# Design review: an antibody Fv against an Arthrobacter MarR-type protein

An asparagine at the end of a helix, within reach of both antibody chains, marks this site on the HTH marR-type domain-containing protein from Arthrobacter. Two loop glutamines follow it, and a partly hydrophobic helical face lies alongside. Every structure and effect on binding described here is computed rather than measured.

Target sequence: MDAGLQGSGSQQALRLRNVSALLKDSEQNGPATQRQLSLRTGLSQATVSNLVKILVANQQATTEPTISSGRRATLVSAVAP

Starting Fv: VH: QVQLVQSGAEVKKPGSSVKVSCKASGGSIRRDVVSWVRQAPGQGLEWMGWIIPIFDMTNYAQKFQGRVIITADESSNTAYMELNSLKSEDTAVYYCAKNPIGLTRRSPPGYGGAFDIWGQGTMVTVSS VL: DIVLTQTPLSLPVSLGDQASISCRSSQSLLEGIGDTFLHWYLQKPGQSPKLLIYKVSNRASGVPDRFSGSGSGTDFTLKISRVEAEDLGVYFCSQPLFILLITFGAGTKLELK

Backbone model:
Amino acid sequence: MDAGLQGSGSQQALRLRNVSALLKDSEQNGPATQRQLSLRTGLSQATVSNLVKILVANQQATTEPTISSGRRATLVSAVAP
Amino acid sequence: QVQLVQSGAEVKKPGSSVKVSCKASGGSIRRDVVSWVRQAPGQGLEWMGWIIPIFDMTNYAQKFQGRVIITADESSNTAYMELNSLKSEDTAVYYCAKNPIGLTRRSPPGYGGAFDIWGQGTMVTVSS
Amino acid sequence: DIVLTQTPLSLPVSLGDQASISCRSSQSLLEGIGDTFLHWYLQKPGQSPKLLIYKVSNRASGVPDRFSGSGSGTDFTLKISRVEAEDLGVYFCSQPLFILLITFGAGTKLELK
Repeated sequence: MDAGLQGSGSQQALRLRNVSALLKDSEQNGPATQRQLSLRTGLSQATVSNLVKILVANQQATTEPTISSGRRATLVSAVAP
Repeated sequence: QVQLVQSGAEVKKPGSSVKVSCKASGGSIRRDVVSWVRQAPGQGLEWMGWIIPIFDMTNYAQKFQGRVIITADESSNTAYMELNSLKSEDTAVYYCAKNPIGLTRRSPPGYGGAFDIWGQGTMVTVSS
Repeated sequence: DIVLTQTPLSLPVSLGDQASISCRSSQSLLEGIGDTFLHWYLQKPGQSPKLLIYKVSNRASGVPDRFSGSGSGTDFTLKISRVEAEDLGVYFCSQPLFILLITFGAGTKLELK
């Protein structure tokens, strides 16, 4: 897998694949906290946080504060087309 | 009505830097994507990068990474683009352009990253 | 890298003609990723670009209904049903893939014969 992706190993190509995967997960599985998205996708919480901001900026997701397991969290919802 | 007004034309020597301003009126830029796009004489449009002030987040096109710095000052409602190590090939009109972001479901409908408001452009000429 | 190829680069017309401008994306590596937004801008002589069509087929505010956009996948088209003098200028397509990579076509100059 990595060898096949070395020709596409540009930082931009990886970011595009990751943001697409995050959006797809949100569409398929419904609203989730950033921590839940991190666990489900295998992306770090920092990466998820940045990609969620990109999706919000492109108006493909919204965020709301919430409480999860007694802690403050950010709920992410995909925007229906 | 929201408007973007850019700073005036500049003539620069190779190796120097330029900083172009883009002041918004009719609304805060805090919740916008503010992009910079340039156009060399007789040529097409080239995206340089953007800033999203509320997230304190920037993104630059690979070609300009390391030479461009995009900033915003929310108190003056102004975005800036600084391009360093200027070359004659950097002679162009520099535009700022923007679109709103959606933070909640009550945000305005999305344009899918389309630039709905453009500044008037700033001519930067790089010559010896 | 994502390249948008516009054809033709120059489109001479008579007023009242129908005009058709093509934009083709080279995003084969990203083929199959969700919605790909494609926008059209018009730059009239001496002016800043102005948004014409967003998300393939939606006219921006104030854009006459003689402008229409269509397409899917990698192939997109802008049509002008009856060209008027105010339509002359350079048309650019643009594809802002999740705003992480924003590209423009080289432009199509719509000009009088």

Numbering is sequential along each chain. At the start, heavy-chain CDR-H3 meets target V56 through Q59, and CDR-H2 reaches target R15, N50 and K53. Light-chain CDR-L3 covers target L16, V19, L23, I54 and L55.

## 1. Heavy-chain S107->A + G112->P

Note on heavy-chain S107->A + G112->P: predicted binding goes up. In CDR-H3, G112 only grazes target N58, whereas proline rests against target Q59 and may stiffen the loop. Position 107 has no steady contact either way. Hydrogen bonds also appear elsewhere, to target E27, Q60 and S77. Neither mutation is tested alone, and both are carried forward.

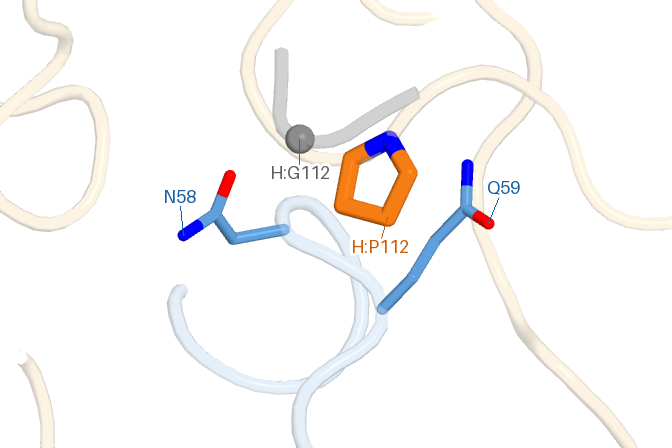
Heavy-chain G112->P beside target N58 and Q59, with the old side chain gray, the new one orange and target residues blue. In every panel, a dashed line is a polar contact in that particular model; only those that persist from model to model count as bonds in the text.

## 2. Heavy-chain P109->Q + G110->A + light-chain G32->D

The short version for heavy-chain P109->Q + G110->A + light-chain G32->D: much worse predicted binding. Heavy-chain position 109 loses its faint contact with target Q59, while 110 keeps one. Light-chain G32 brushes target L23, K24 and E27, but aspartate brushes only K24. Heavy-chain hydrogen bonds to target R15, N58 and S77 disappear, perhaps because replacing glycines and a proline reshapes the loops.

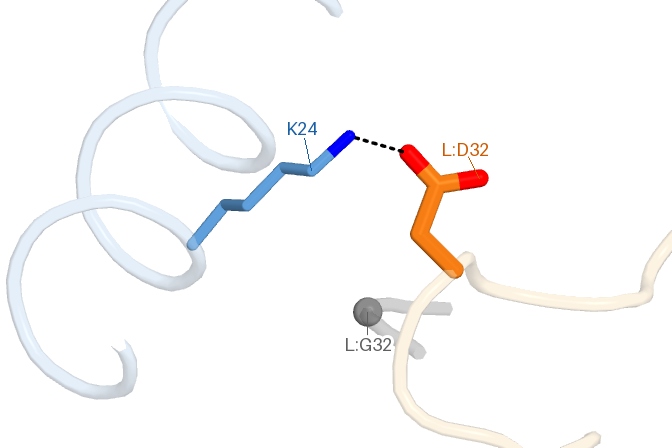
Light-chain G32->D near target K24, with the old binder laid onto the new pose.

## 3. Heavy-chain F55->A + G113->Y + light-chain L101->V

Within the Fv, heavy-chain F55->A + G113->Y + light-chain L101->V sharply decreases predicted affinity. The candidate cannot be placed reliably, so only the old contacts offer clues. Heavy-chain F55 lies against target K53 and light-chain L101 against target Q12, and both side chains shrink. Heavy-chain G113 hydrogen-bonds to target N58 through its backbone, a close approach that may leave no room for tyrosine.

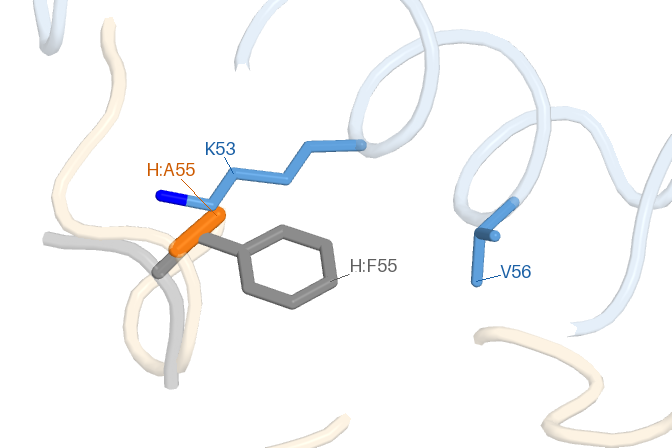
Heavy-chain F55->A near target K53 and V56, with the candidate laid onto the earlier pose.

## 4. Heavy-chain F55->Y + I101->Y + light-chain I33->V

Heavy-chain F55->Y + I101->Y + light-chain I33->V is expected to make a far looser binder than the best design so far. Heavy-chain Y55 still meets target K53, but Y101 trades packing on target A57 for a glancing contact with Q59. Light-chain position 33 leaves target E27 for S20. The pose shifts and CDR-H3 loses backbone hydrogen bonds to target V56 and Q59, possibly because a ring fits poorly where isoleucine sat.

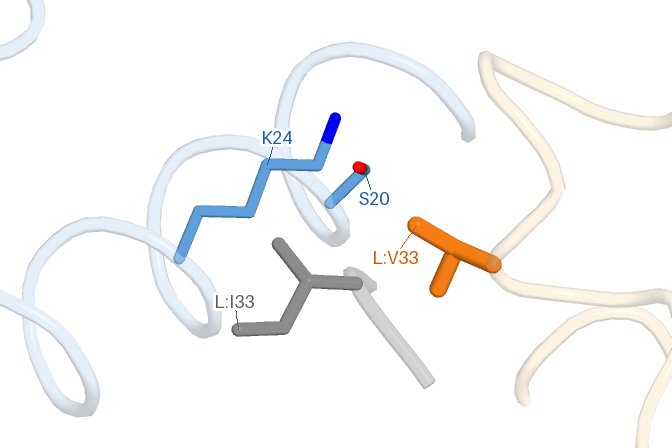
Light-chain I33->V near target S20 and K24, with the old binder laid onto the new pose.

## 5. Heavy-chain I101->F + G102->V + G113->R

The calculations indicate that heavy-chain I101->F + G102->V + G113->R strongly disfavors complex formation. No dependable pose emerges. In the best design so far, I101 contacts target A57, and the backbones of G102 and G113 hydrogen-bond to target V56 and N58, respectively. Enlarging all three side chains may crowd this helix end.

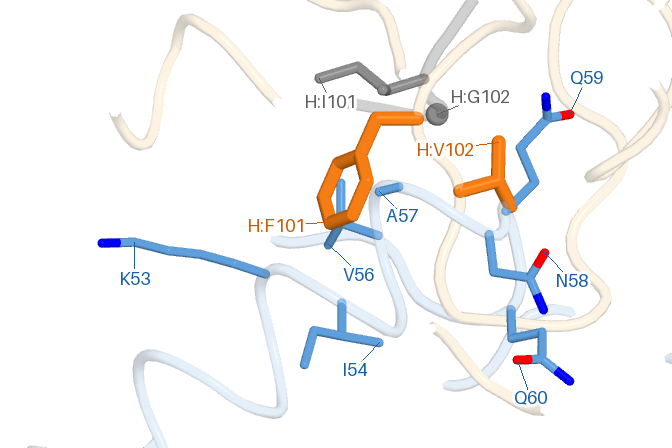
Heavy-chain I101->F + G102->V near target V56 through Q60, with the candidate laid onto the earlier pose.

## 6. Heavy-chain G113->L + light-chain F98->I + L100->D

Note on heavy-chain G113->L + light-chain F98->I + L100->D: predicted binding drops steeply. The new contacts are too uncertain to read. Beforehand, light-chain F98 spans target L16, V19, S20, L23, L55 and Q60, and light-chain L100 sits against target R15, L16 and I54. Losing the ring and burying a charge could both be costly, as could leucine at the heavy-chain glycine beside target N58.

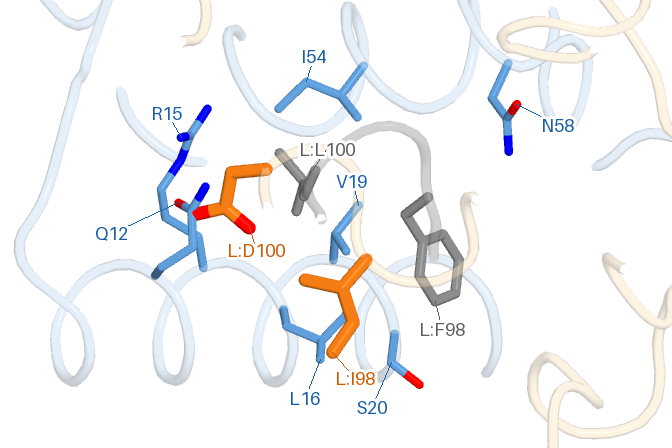
Light-chain F98->I + L100->D near target R15, L16, V19 and I54, with the candidate laid onto the earlier pose.

## 7. Heavy-chain F55->W + light-chain L101->G

The short version for heavy-chain F55->W + light-chain L101->G: predicted binding is far weaker. Tryptophan keeps target K53 and adds V56, while glycine gives up target Q12. The Fv moves, breaking hydrogen bonds from heavy-chain N59 to target R15 and from light-chain E31 to target N58 and Q60. Either the larger ring or a more flexible CDR-L3 could be responsible.

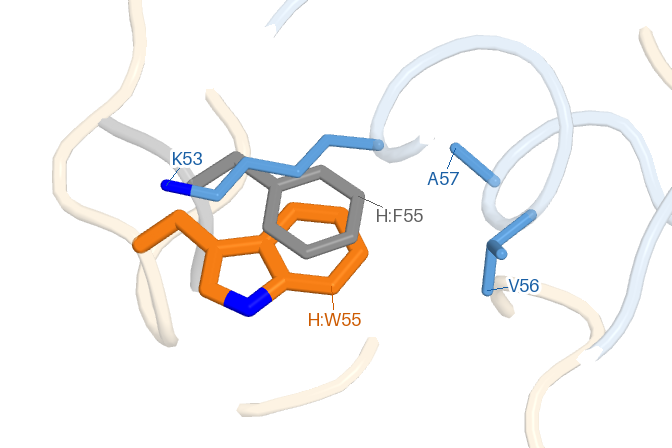
Heavy-chain F55->W beside target K53, V56 and A57.

## 8. Light-chain L100->Q

On its own, light-chain L100->Q greatly decreases predicted affinity. Leucine nestles against target R15, L16 and I54 while its backbone hydrogen-bonds to target Q12; with glutamine, no trustworthy pose is found. The two side chains are similar in size, which suggests that this patch depends on leucine's nonpolar, branched shape.

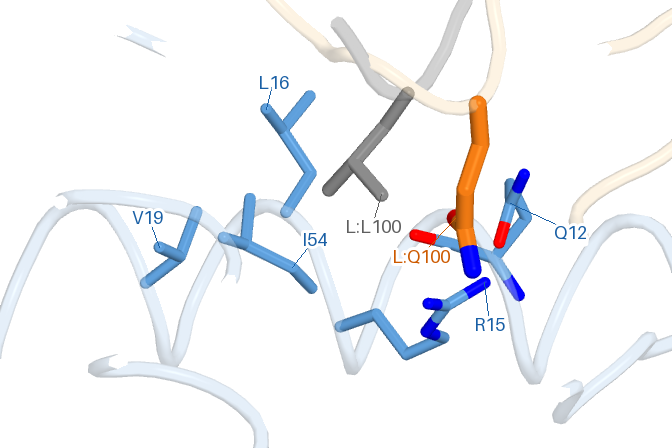
Light-chain L100->Q near target Q12, R15, L16 and I54, with the candidate laid onto the earlier pose.

## 9. Light-chain D35->N

Light-chain D35->N is predicted to make a tighter binder than the best design so far. This CDR-L1 position touches target P81 before and after. Light-chain I33 gains contact with target L23, but hydrogen bonds to target E27, N58 and S77 are lost, so the contacts do not explain the gain. A neutral amide may be easier to bury beside proline than a charge. The mutation is carried forward.

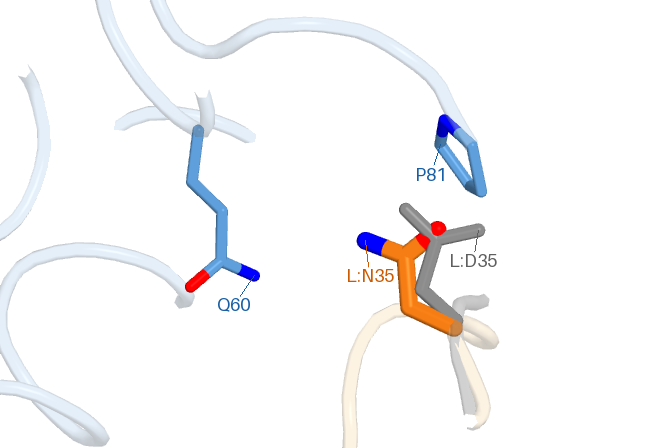
Light-chain D35->N beside target Q60 and P81.

## 10. Heavy-chain I29->L + light-chain G32->L

The calculations indicate that heavy-chain I29->L + light-chain G32->L is roughly neutral toward complex formation. Heavy-chain position 29, in CDR-H1, makes no lasting contact either way. Light-chain L32 reaches target S20 and K24, where glycine now has no steady contact, yet the candidate shows no clear benefit. Neither mutation is kept.

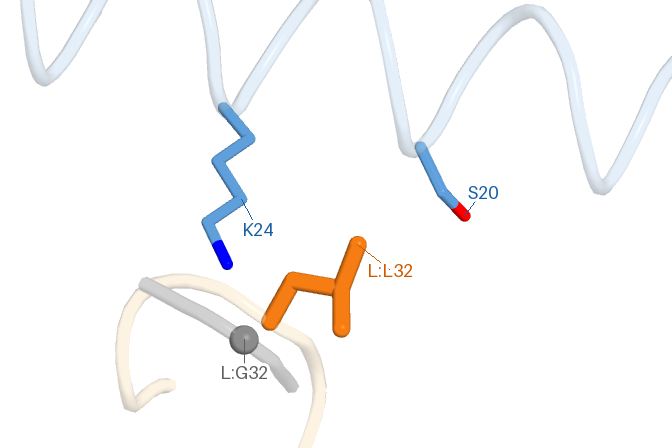
Light-chain G32->L beside target S20 and K24.

## 11. Heavy-chain N59->I + P100->A + light-chain G34->Y

Note on heavy-chain N59->I + P100->A + light-chain G34->Y: computed binding falls a long way. Isoleucine cannot make the side-chain hydrogen bonds of heavy-chain N59 to target Q12 and R15, and heavy-chain position 100 loses its backbone bond to target Q59. Light-chain position 34 goes from grazing target P81 to packing against S20 and L23 and bonding to the S20 backbone. The pose shifts, and this foothold apparently fails to offset the heavy-chain losses.

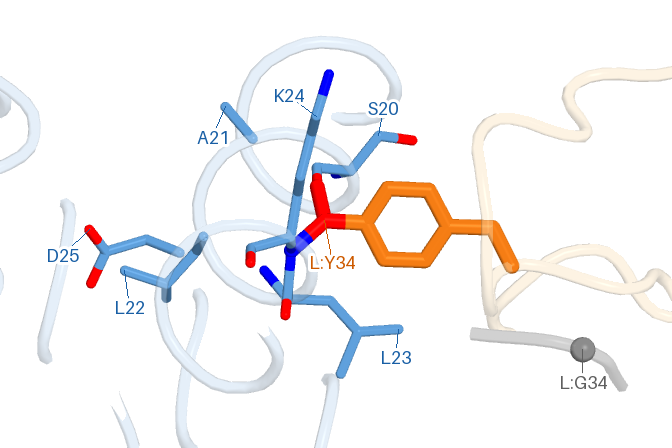
Light-chain G34->Y near target S20 through D25, with the old binder laid onto the new pose.

## 12. Heavy-chain G102->P + P109->R + light-chain P96->N

The short version for heavy-chain G102->P + P109->R + light-chain P96->N: better predicted binding. Heavy-chain position 102 exchanges its backbone hydrogen bond with target V56 for packing against Q59. Two previously unengaged positions join in: heavy-chain R109 bonds to target Q59 through its backbone, and light-chain N96 to target N58. These gains plausibly outweigh losses elsewhere, including the salt bridge from heavy-chain R105 to target E64. All three mutations are carried forward, their separate effects unknown.

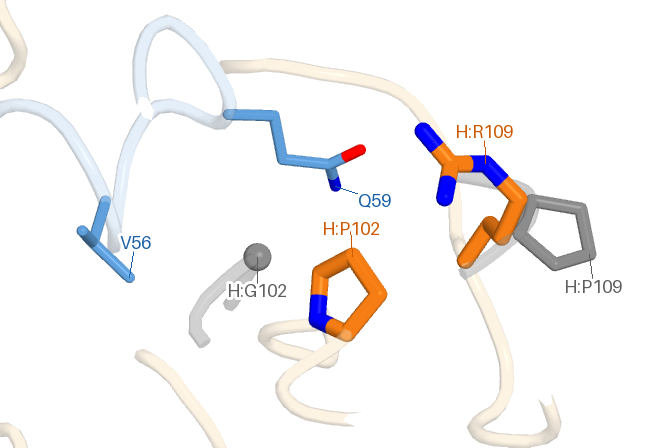
Heavy-chain G102->P + P109->R beside target V56 and Q59.

## 13. Light-chain N96->S + F98->Y + L100->I

Light-chain N96->S + F98->Y + L100->I leaves predicted affinity about the same. Serine drops the hydrogen bond to target N58. Tyrosine adds one to target S20 and swaps contact with L23 for L16. Isoleucine retains target R15, L16 and I54 and adds V19, but loses the backbone bond to Q12. Gains and losses may cancel, and the candidate is not kept.

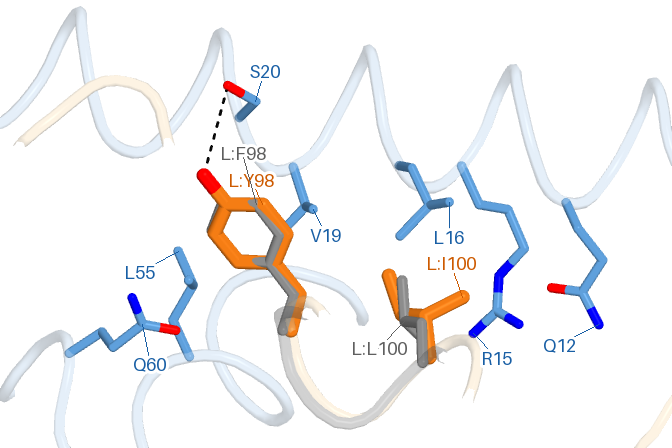
Light-chain F98->Y + L100->I beside target R15, L16, V19, S20 and L55.

## 14. Heavy-chain I52->L + M57->F + light-chain L100->W

Heavy-chain I52->L + M57->F + light-chain L100->W is expected to make a much looser binder. In CDR-H2, L52 firms up a faint contact with target A57 and F57 adds target I54. Light-chain W100 gains target V19 but loses L16 and the bond to Q12. The added bulk may force the accompanying change of pose, which costs hydrogen bonds to target R15 and E27.

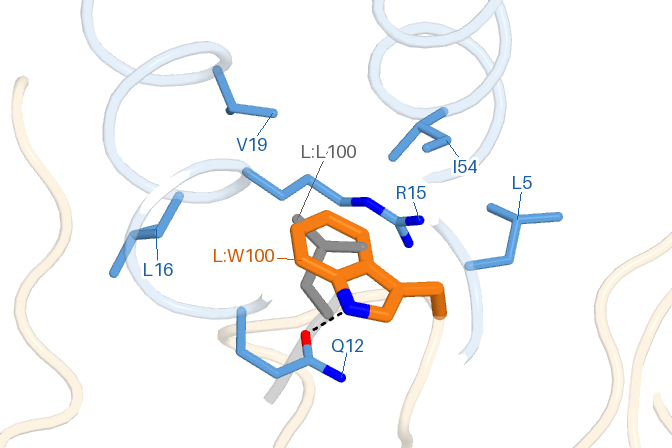
Light-chain L100->W beside target Q12, R15, L16, V19 and I54.

## 15. Heavy-chain R109->G + light-chain F98->Y

The calculations indicate that heavy-chain R109->G + light-chain F98->Y strongly disfavors complex formation. Glycine loses the backbone hydrogen bond to target Q59, while tyrosine keeps phenylalanine's contacts and adds a bond to target S20. Candidate 13 tolerates this tyrosine, so a more mobile CDR-H3 is the likelier cause, although neither mutation is isolated.

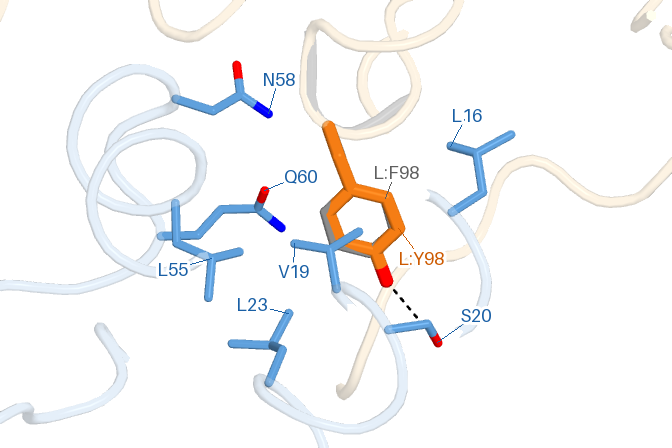
Light-chain F98->Y beside target V19, S20, L23, L55 and Q60.

## The best design and what the target wants

Candidate 12 is the best overall and is predicted to bind far better than the start. It carries heavy-chain G102->P + S107->A + P109->R + G112->P and light-chain D35->N + P96->N.

Its sequence: VH: QVQLVQSGAEVKKPGSSVKVSCKASGGSIRRDVVSWVRQAPGQGLEWMGWIIPIFDMTNYAQKFQGRVIITADESSNTAYMELNSLKSEDTAVYYCAKNPIPLTRRAPRGYPGAFDIWGQGTMVTVSS VL: DIVLTQTPLSLPVSLGDQASISCRSSQSLLEGIGNTFLHWYLQKPGQSPKLLIYKVSNRASGVPDRFSGSGSGTDFTLKISRVEAEDLGVYFCSQNLFILLITFGAGTKLELK

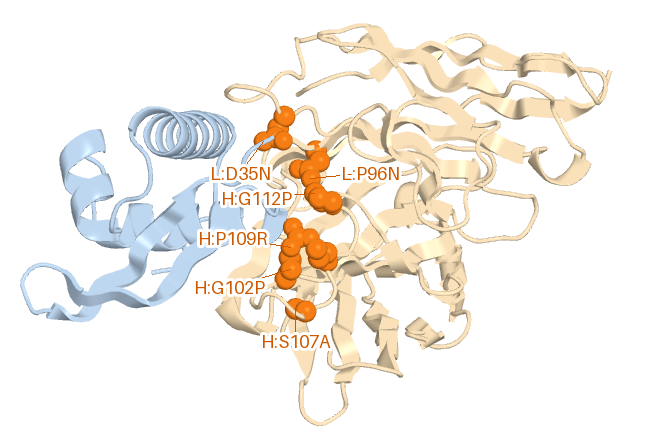
The whole final complex, with the target pale blue, the binder pale orange and side chains that differ from the start as orange spheres.

On the hydrophobic face, the predictions favor a medium-sized aliphatic residue at light-chain 100, against target L16 and I54, and an aromatic ring at light-chain 98, over target V19 and L55. Beside target P81, they prefer asparagine to aspartate at light-chain 35. Only positions 100 and 35 have single-mutation evidence.

Around target N58 and Q59, they favor proline packing from heavy-chain 102 and 112, backbone hydrogen bonds from heavy-chain R109 and G113, and an amide at light-chain 96. Heavy-chain F55, N59 and I101 are best left on target K53, R15 and A57, respectively.

The clearest thing to avoid is a polar residue at light-chain 100. On the less direct evidence of combined mutations, the predictions also disfavor bulk at heavy-chain 113, aromatics at heavy-chain 101, glycine at heavy-chain 109, and large rings that add local contact while the rest of the Fv shifts out of place.